Target: GatB/YqeY domain-containing protein.

Target sequence: MSLKDELLADMKEAMKNGDKQKLSVIRMTRAAIKNVEIEESKDLSDDELIEVLAKEVKQRRESIEEYKKAGQEDTVEELKEEINILEEYLPEQLSEEELVDLVEEVIADVGAEDMSDMGKVMGAIMPKVKGRADGSKVNELVRERLQ

Starting binder: SSFSSREREIIRKIIDEIIEYLDRRASRAFEEYREARLREARFRRGGGSSRPVERKVKRLAKRLKEIDDGYDALEDIIERFLS

Folding the sequences together gives this model.
């Protein structure tokens, strides 16, 4: 069963169960997928769908920071719940400890020593964390280790 | 009152086409709504508000509700004619 088929099946199940929050997240996800498919004039593969979902999670994490600054805690909690639902369709998320271990491993593997190697490290690590970790957190961890 | 296997297949395909249509209408509306909501939040953080931004948020919310009503109508059709 493809990821698109799973989303459609889950949408119908959410309708039946009256799960308004999950239904809303699935509808928003399907809309985001459709927008990309229209712009690129193609059906997306499961790997490409994972990229769309990861972008949706990233956008919500960024919005959470803005809503925190604006004091809108109800919206912050709503976005956290949406992220939890979206992550059900993504690969298993890396813990902070696992991510740190992976960052240090990649830095060692590519022989990175300082910030001039930042691009080399990011190019090697991003495929390994795709859909499994927040890209801004990965960037932060690499930067901390490269000074 | 019951539908044949072929009739149910045709009805499902029609429903799928309507879902596709609703998805197309929603494809940019959710993104526009999210962006407008964030812009509104930024104004409120500065201690103010903007009537044009608030109106845009309401307009987009109304559009999304109309799309949601379309999905709700499909849910009723599925339950009534295909269950």
């Amino acid at each position: 069963m493809s990821l698109k088929d799973e989303l459609l099946a889950d949408m119908k199940e959410a309708m039946k169960n009256g799960d308004k929050q999950k239904l809303s997240v699935i509808r928003m996800t399907r809309a985001a997928i459709k927008n990309v498919e229209i712009e690129e004039s193609k059906d997306l593969s499961d790997d490409e769908l994972i990229e769309v979902l990861a972008k949706e999670v990233k956008q919500r994490r960024e919005s959470i920071e803005e809503y925190k600054k604006a004091g809108q805690e109800d919206t912050v909690e709503e976005l956290k719940e949406e992220i939890n639902i979206l992550e059900e369709y993504l690969p298993e998320q890396l813990s902070e400890e696992e991510l740190v271990d992976l960052v240090e491993e990649v830095i060692a593997d590519v022989g990175a020593e300082d910030m001039s190697d930042m691009g080399k490290v990011m190019g090697a690590i991003m495929p390994k964390v795709k859909g499994r970790a927040d890209g801004s957190k990965v960037n932060e961890l690499v930067r901390e280790r490269l000074q | 009152s019951s539908f044949s296997s072929r009739e149910r297949e045709i009805i499902r395909k029609i429903i799928d086409e309507i879902i596709e249509y609703l998805d197309r209408r929603a494809s940019r509306a959710f993104e526009e709504y999210r962006e407008a909501r964030l812009r509104e939040a930024r104004f409120r953080r500065g201690g103010g508000s903007s009537r044009p931004v608030e109106r845009k948020v309401k307009r987009l919310a109304k559009r999304l509700k109309e799309i949601d009503d379309g999905y709700d109508a499909l849910e009723d059709i599925i339950e009534r004619f295909l269950s």

All structures and binding outcomes here are predictions from modelled interfaces, not measurements.

## Mutant 1

With Ile19→Thr and Asp23→Asn in helix 1, the binder comes out behind the starting design in the prediction. Ile19 lies against target Leu8 and Met11, and Asp23 forms a salt bridge with target Arg30. The mutant has no reliable placement, plausibly because it gives up both hydrophobic surface and charge. The start remains the incumbent.

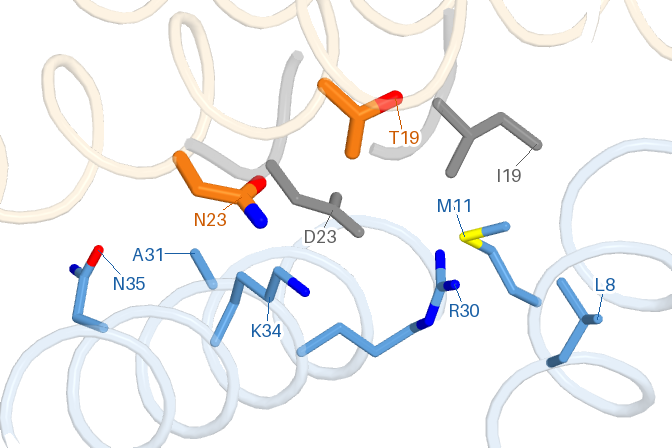
Asp23→Asn and Ile19→Thr near target Leu8, Met11 and Arg30, with old side chains gray, new ones orange and target residues blue. Here and below, any dashes link polar atoms that lie close in one sampled model; some don't hold up in repeat predictions, and the text doesn't count them.

## Mutant 2

Phe30→Ile in helix 2 and Glu75→Met in helix 3 come out about level in the prediction. The phenylalanine ring covers target Arg27, Met28 and Ala31, whereas isoleucine reaches only Met28. Methionine, like glutamate, rests on target Met15. The pose shifts, and binder Arg34 trades target Glu56 for Glu82, so new contacts may offset lost ones. Neither edit is kept.

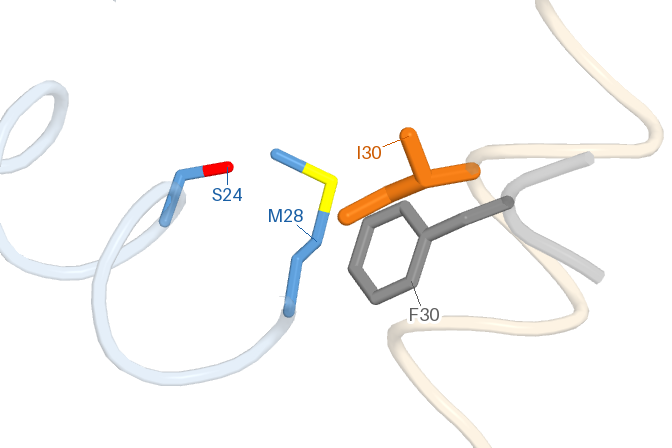
Phe30→Ile near target Ser24 and Met28, with the old binder laid onto the new pose.

## Mutant 3

Ser27→Ala, in the loop after helix 1, leaves the prediction essentially even. Serine contacts target Lys34 and Asn35, and alanine contacts Ala31 and Asn35, which suggests the hydroxyl contributes little. The incumbent stays.

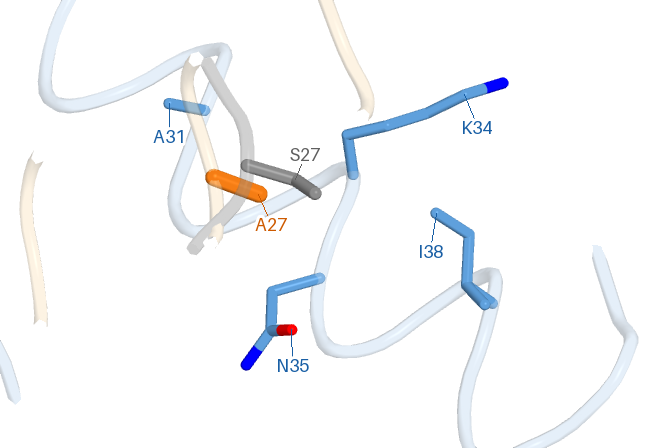
Ser27→Ala beside target Ala31, Lys34, Asn35 and Ile38.

## Mutant 4

Arg28→Gly, in the same loop, comes out ahead in the prediction and becomes the incumbent. The salt bridge to target Glu39 disappears, and glycine only grazes target Ala31 and Asn35. The contacts do not explain the gain. Glycine may ease the turn between helices, or removing a positive charge may help near target Lys34.

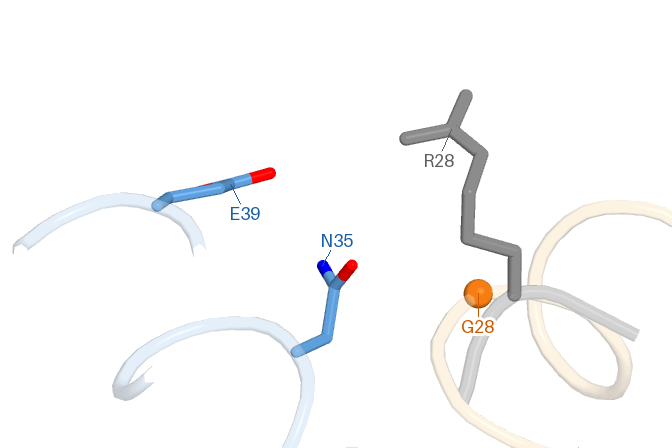
Arg28→Gly beside target Asn35 and Glu39.

## Mutant 5

Arg34→Gln in helix 2, with Asp68→Tyr and Asp72→Tyr in helix 3, puts the mutant far behind in the prediction. In the incumbent, Arg34 pairs with target Glu56 and hydrogen-bonds to target Gln59, Asp68 pairs with target Arg27, and Asp72 has no consistent partner. The mutant finds no dependable pose and is dropped. Lost charge pairs or bulky rings could be responsible.

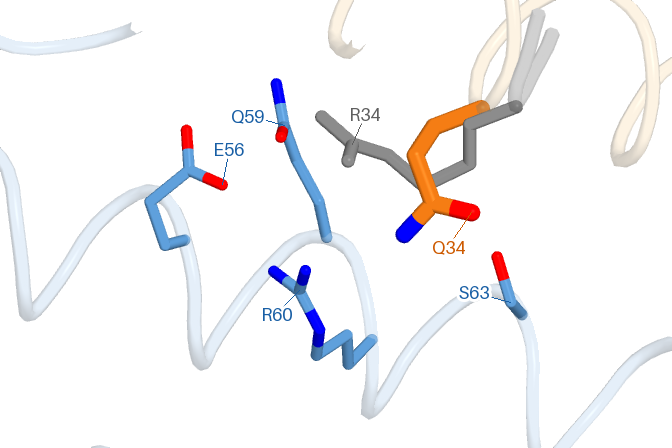
Arg34→Gln among target Glu56, Gln59, Arg60 and Ser63.

## Mutant 6

The prediction places Arg12→Asp in helix 1 plus Arg37→Lys in helix 2 ahead, and both carry forward. Binder Arg12 has no regular contact, but aspartate forms a salt bridge with target Lys12. Position 37 brushes target Tyr67 before and after. The new charge pair is a plausible cause, though neither edit is tested alone.

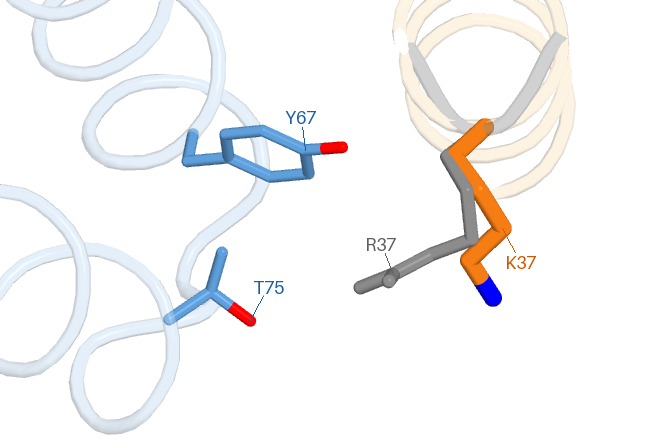
Arg37→Lys near target Tyr67 and Thr75.

## Mutant 7

Ile15→Val in helix 1 and Leu38→Tyr in helix 2 fall behind in the prediction and are discarded. Position 15 only skims target Lys12 either way. Leucine fits against target Glu66 and Tyr67, while tyrosine keeps only Glu66. Binder Ala41 also loses target Tyr67, so the larger ring may disturb the fit of helix 2.

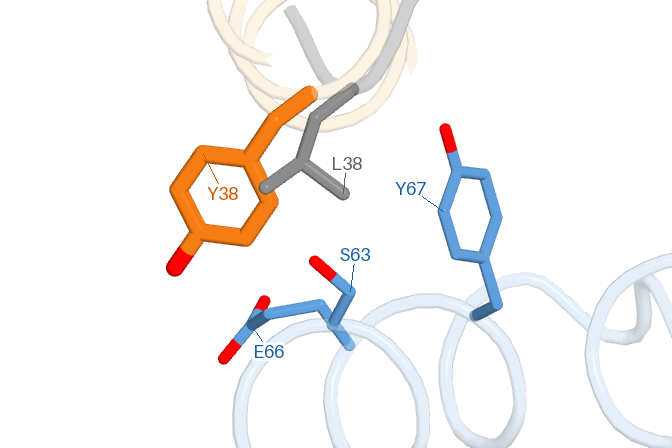
Leu38→Tyr beside target Ser63, Glu66 and Tyr67.

## Mutant 8

Ile78→Val in helix 3 comes out neither ahead nor behind in the prediction. Both side chains rest on target Met15 and Lys16, although binder Tyr71 loses its contact with that methionine. A smaller branched hydrophobe seems sufficient, but the incumbent keeps isoleucine.

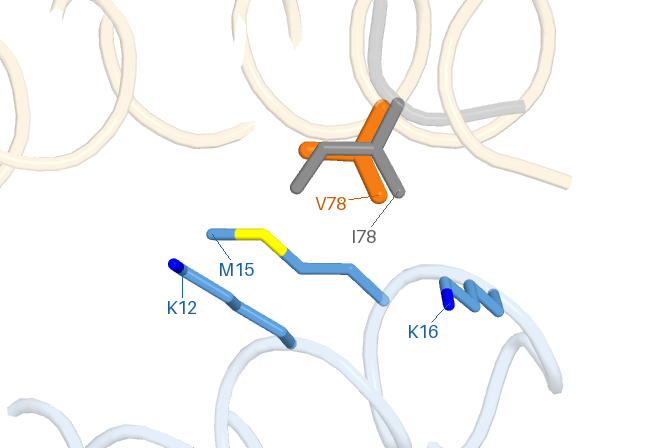
Ile78→Val beside target Lys12, Met15 and Lys16.

## Mutant 9

Combining Asp23→His, Glu31→Gln and Asp68→Ser, one in each helix, leaves the mutant far behind in the prediction. Histidine lies against target Arg30, Ala31 and Lys34 but lacks aspartate's salt bridge to Arg30. Gln31 loses a faint contact with target Gln59, and Ser68 scarcely reaches target Arg27, the former partner of Asp68. Binder Glu20 also loses its bridge to target Lys34. Weaker charge pairing with this basic patch is a likely cause, and nothing is kept.

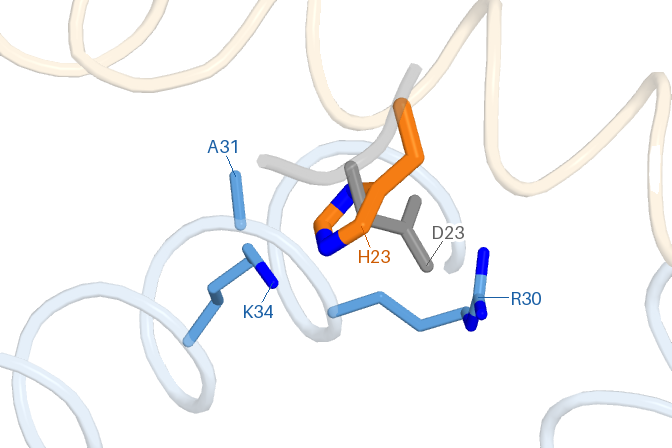
Asp23→His against target Arg30, Ala31 and Lys34.

## Mutant 10

Ser27→Ala in the loop, now with Glu79→Gln in helix 3, moves ahead in the prediction and becomes the incumbent. Alanine keeps serine's contacts with target Lys34 and Asn35. Glu79 has no stable partner, whereas glutamine hydrogen-bonds to the backbone of target Met15 and leans on target Lys16. Unlike glutamate, its amide can donate a hydrogen bond. Ser27→Ala alone was neutral in an earlier background, so Gln79 is the likelier source of the gain.

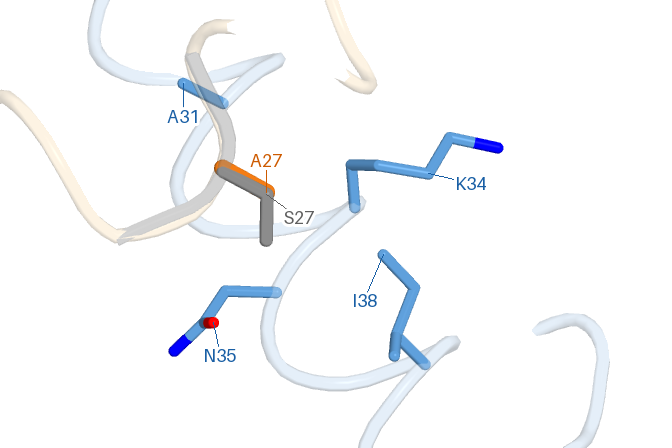
Ser27→Ala beside target Ala31, Lys34, Asn35 and Ile38.

## Mutant 11

The loop edit Ala27→Lys, with Lys37→Gln in helix 2, comes out behind in the prediction. Alanine sits against target Lys34 and Asn35, but lysine only brushes Asn35 and Ile38. Position 37 loses its charge while remaining in slight contact with target Tyr67. A long, positive side chain may fit poorly beside target Lys34. The incumbent stands.

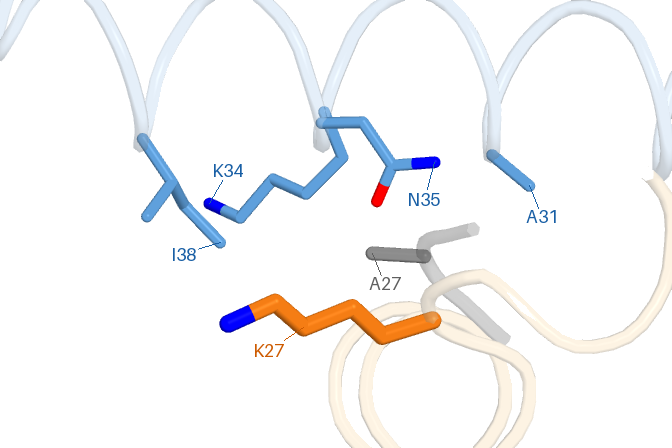
Ala27→Lys near target Ala31, Lys34, Asn35 and Ile38.

## Mutant 12

Tried on the current incumbent, Ile78→Val again comes out level in the prediction. Valine preserves the helix 3 contacts with target Met15 and Lys16, so isoleucine's extra carbon appears dispensable. The edit is not adopted.

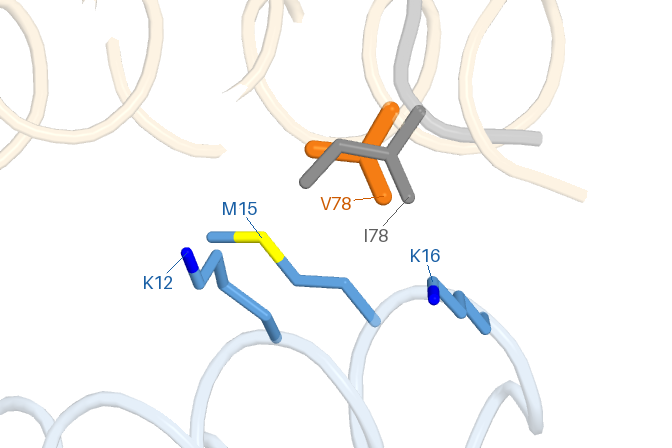
Ile78→Val near target Lys12, Met15 and Lys16.

## Mutant 13

For Asp16→Ser in helix 1 with Lys37→Arg in helix 2, the prediction is roughly a tie. A salt bridge to target Lys12 becomes a hydrogen bond, and binder Ile15 gains contact with that lysine, perhaps compensating. Arginine extends lysine's light contact with target Tyr67 to Gln72 and Thr75. The incumbent is unchanged.

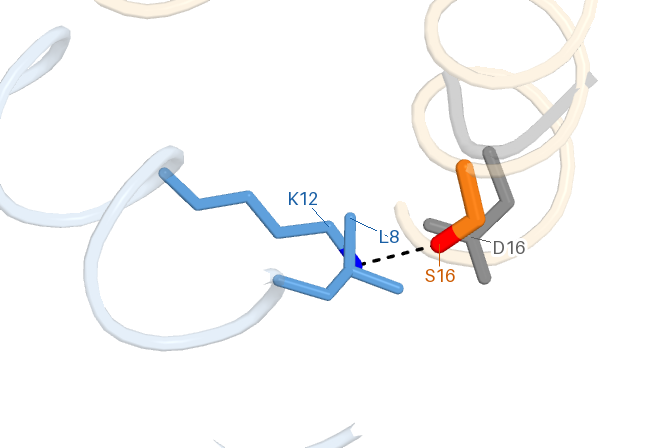
Asp16→Ser beside target Leu8 and Lys12.

## Mutant 14

Leu38→Met in helix 2 and Asp68→Phe in helix 3 come out behind in the prediction, and neither is retained. Methionine contacts target Ser63 and Glu66 but gives up leucine's contact with Tyr67. Phenylalanine lies against target Arg27 in place of a salt bridge. Either could be the cause, though losing target Tyr67 echoes mutant 7.

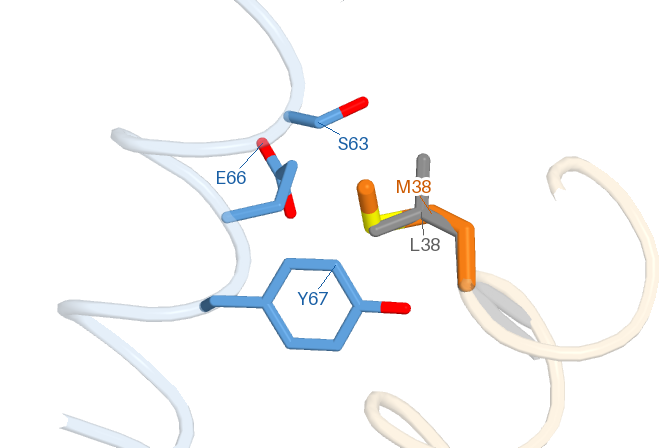
Leu38→Met beside target Ser63, Glu66 and Tyr67.

## Mutant 15

With Ile19→Gln in helix 1 and Arg45→Gln in helix 2, the mutant lands behind in the prediction and is set aside. Isoleucine spans target Leu8, Met11 and Lys12, while glutamine keeps only Met11. Position 45 still rests on target Lys69, but binder Asp68 and Tyr71 lose target Arg27 and Met11, respectively. As in mutant 1, a polar residue at 19 seems ill suited to this hydrophobic patch.

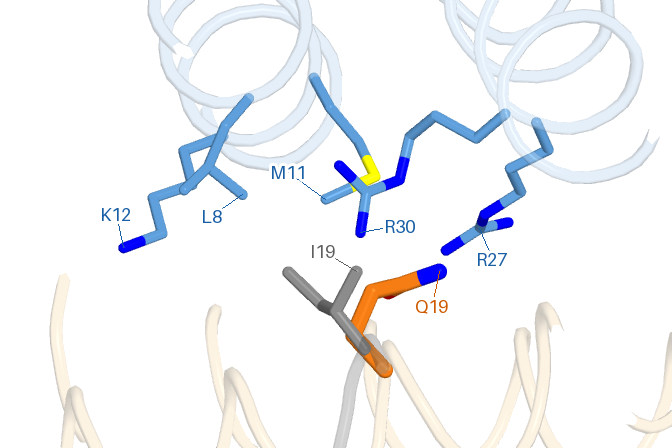
Ile19→Gln among target Leu8, Met11, Lys12, Arg27 and Arg30.

## Mutant 16

Lys37→Arg in helix 2, with Asp68→Lys and Glu75→Ala in helix 3, comes out ahead in the prediction, and all three carry forward. Where lysine only brushes target Tyr67, arginine hydrogen-bonds to target Thr75. Lys68 lies along target Arg27, replacing a salt bridge with nearby like charges. Ala75 keeps target Met15 but loses glutamate's bridge to target Lys20. Binder Ile15 and Phe30 gain contact with target Lys12 and Arg27, respectively. Closer packing may outweigh the lost charge pairs, but no edit is isolated.

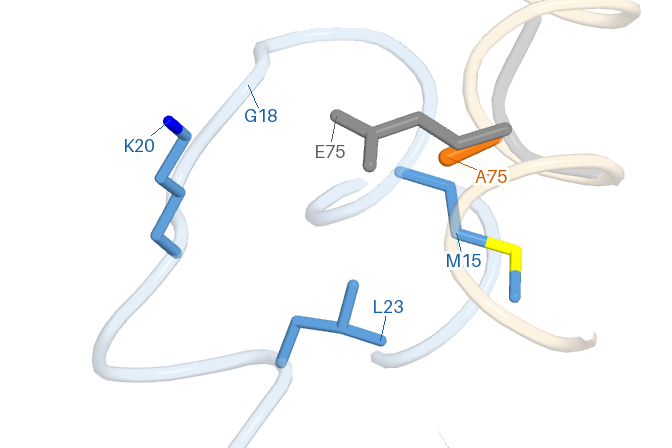
Glu75→Ala near target Met15, Gly18, Lys20 and Leu23.

## Mutant 17

Phe30→Gln and Arg37→Met in helix 2, with Ile78→Gln in helix 3, fall behind in the prediction. Gln30 keeps target Met28 but loses Arg27 and Ala31, and Met37 gives up the hydrogen bond to target Thr75. Gln78 leaves target Met15 and Lys16 to hydrogen-bond with the backbone of target Lys12. That bond probably cannot repay the lost hydrophobic contact, and the incumbent holds.

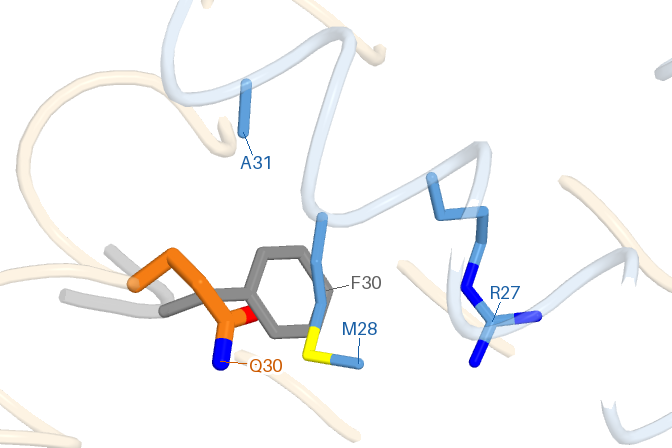
Phe30→Gln against target Arg27, Met28 and Ala31.

## What the target wants

Mutant 16 is the best design, far ahead of the start in the prediction and with a confidently modelled interface. It carries Arg12→Asp, Ser27→Ala, Arg28→Gly, Asp68→Lys, Glu75→Ala and Glu79→Gln.

Final binder: SSFSSREREIIDKIIDEIIEYLDRRAAGAFEEYREARLREARFRRGGGSSRPVERKVKRLAKRLKEIKDGYDALADIIQRFLS

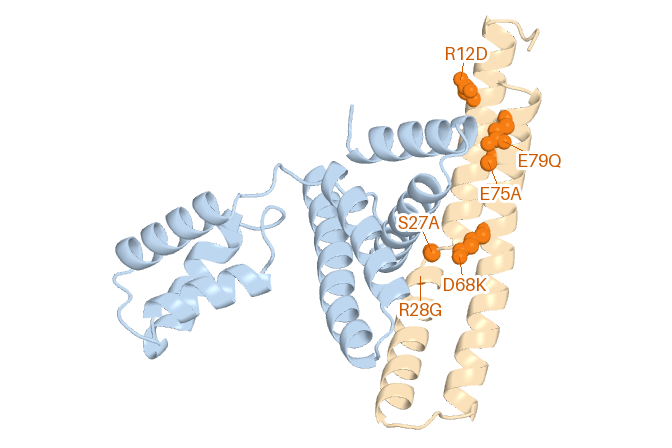
The final complex, with the target pale blue, the binder pale orange and side chains that differ from the start as orange spheres.

The predictions favor hydrophobic cover of target Leu8, Met11 and Met15, supplied by binder Ile19, Tyr71, Leu74, Ala75 and Ile78, where valine also serves. Binder Gln79 adds a backbone hydrogen bond at the edge of this patch. In helix 2, the favored design places Phe30 over target Met28 and Ala31, with Leu38 and Ala41 against target Tyr67.

Charges are largely complementary. Binder Asp16, Glu20 and Asp23 meet target Lys12, Lys34 and Arg30, while binder Arg34 meets target Glu56, and binder Arg42 and Arg45 meet target Glu66. The predictions also favor small residues at loop positions 27 and 28, and lean toward a positive residue at 37. Not every salt bridge is needed, since those from positions 28, 68 and 75 vanish in mutants that come out ahead.

The predictions argue against polar residues at 19, losing the acid at 23, lysine at 27, replacing Leu38, and aromatic rings at 68. Each warning comes from mutants with several edits, so it remains an inference.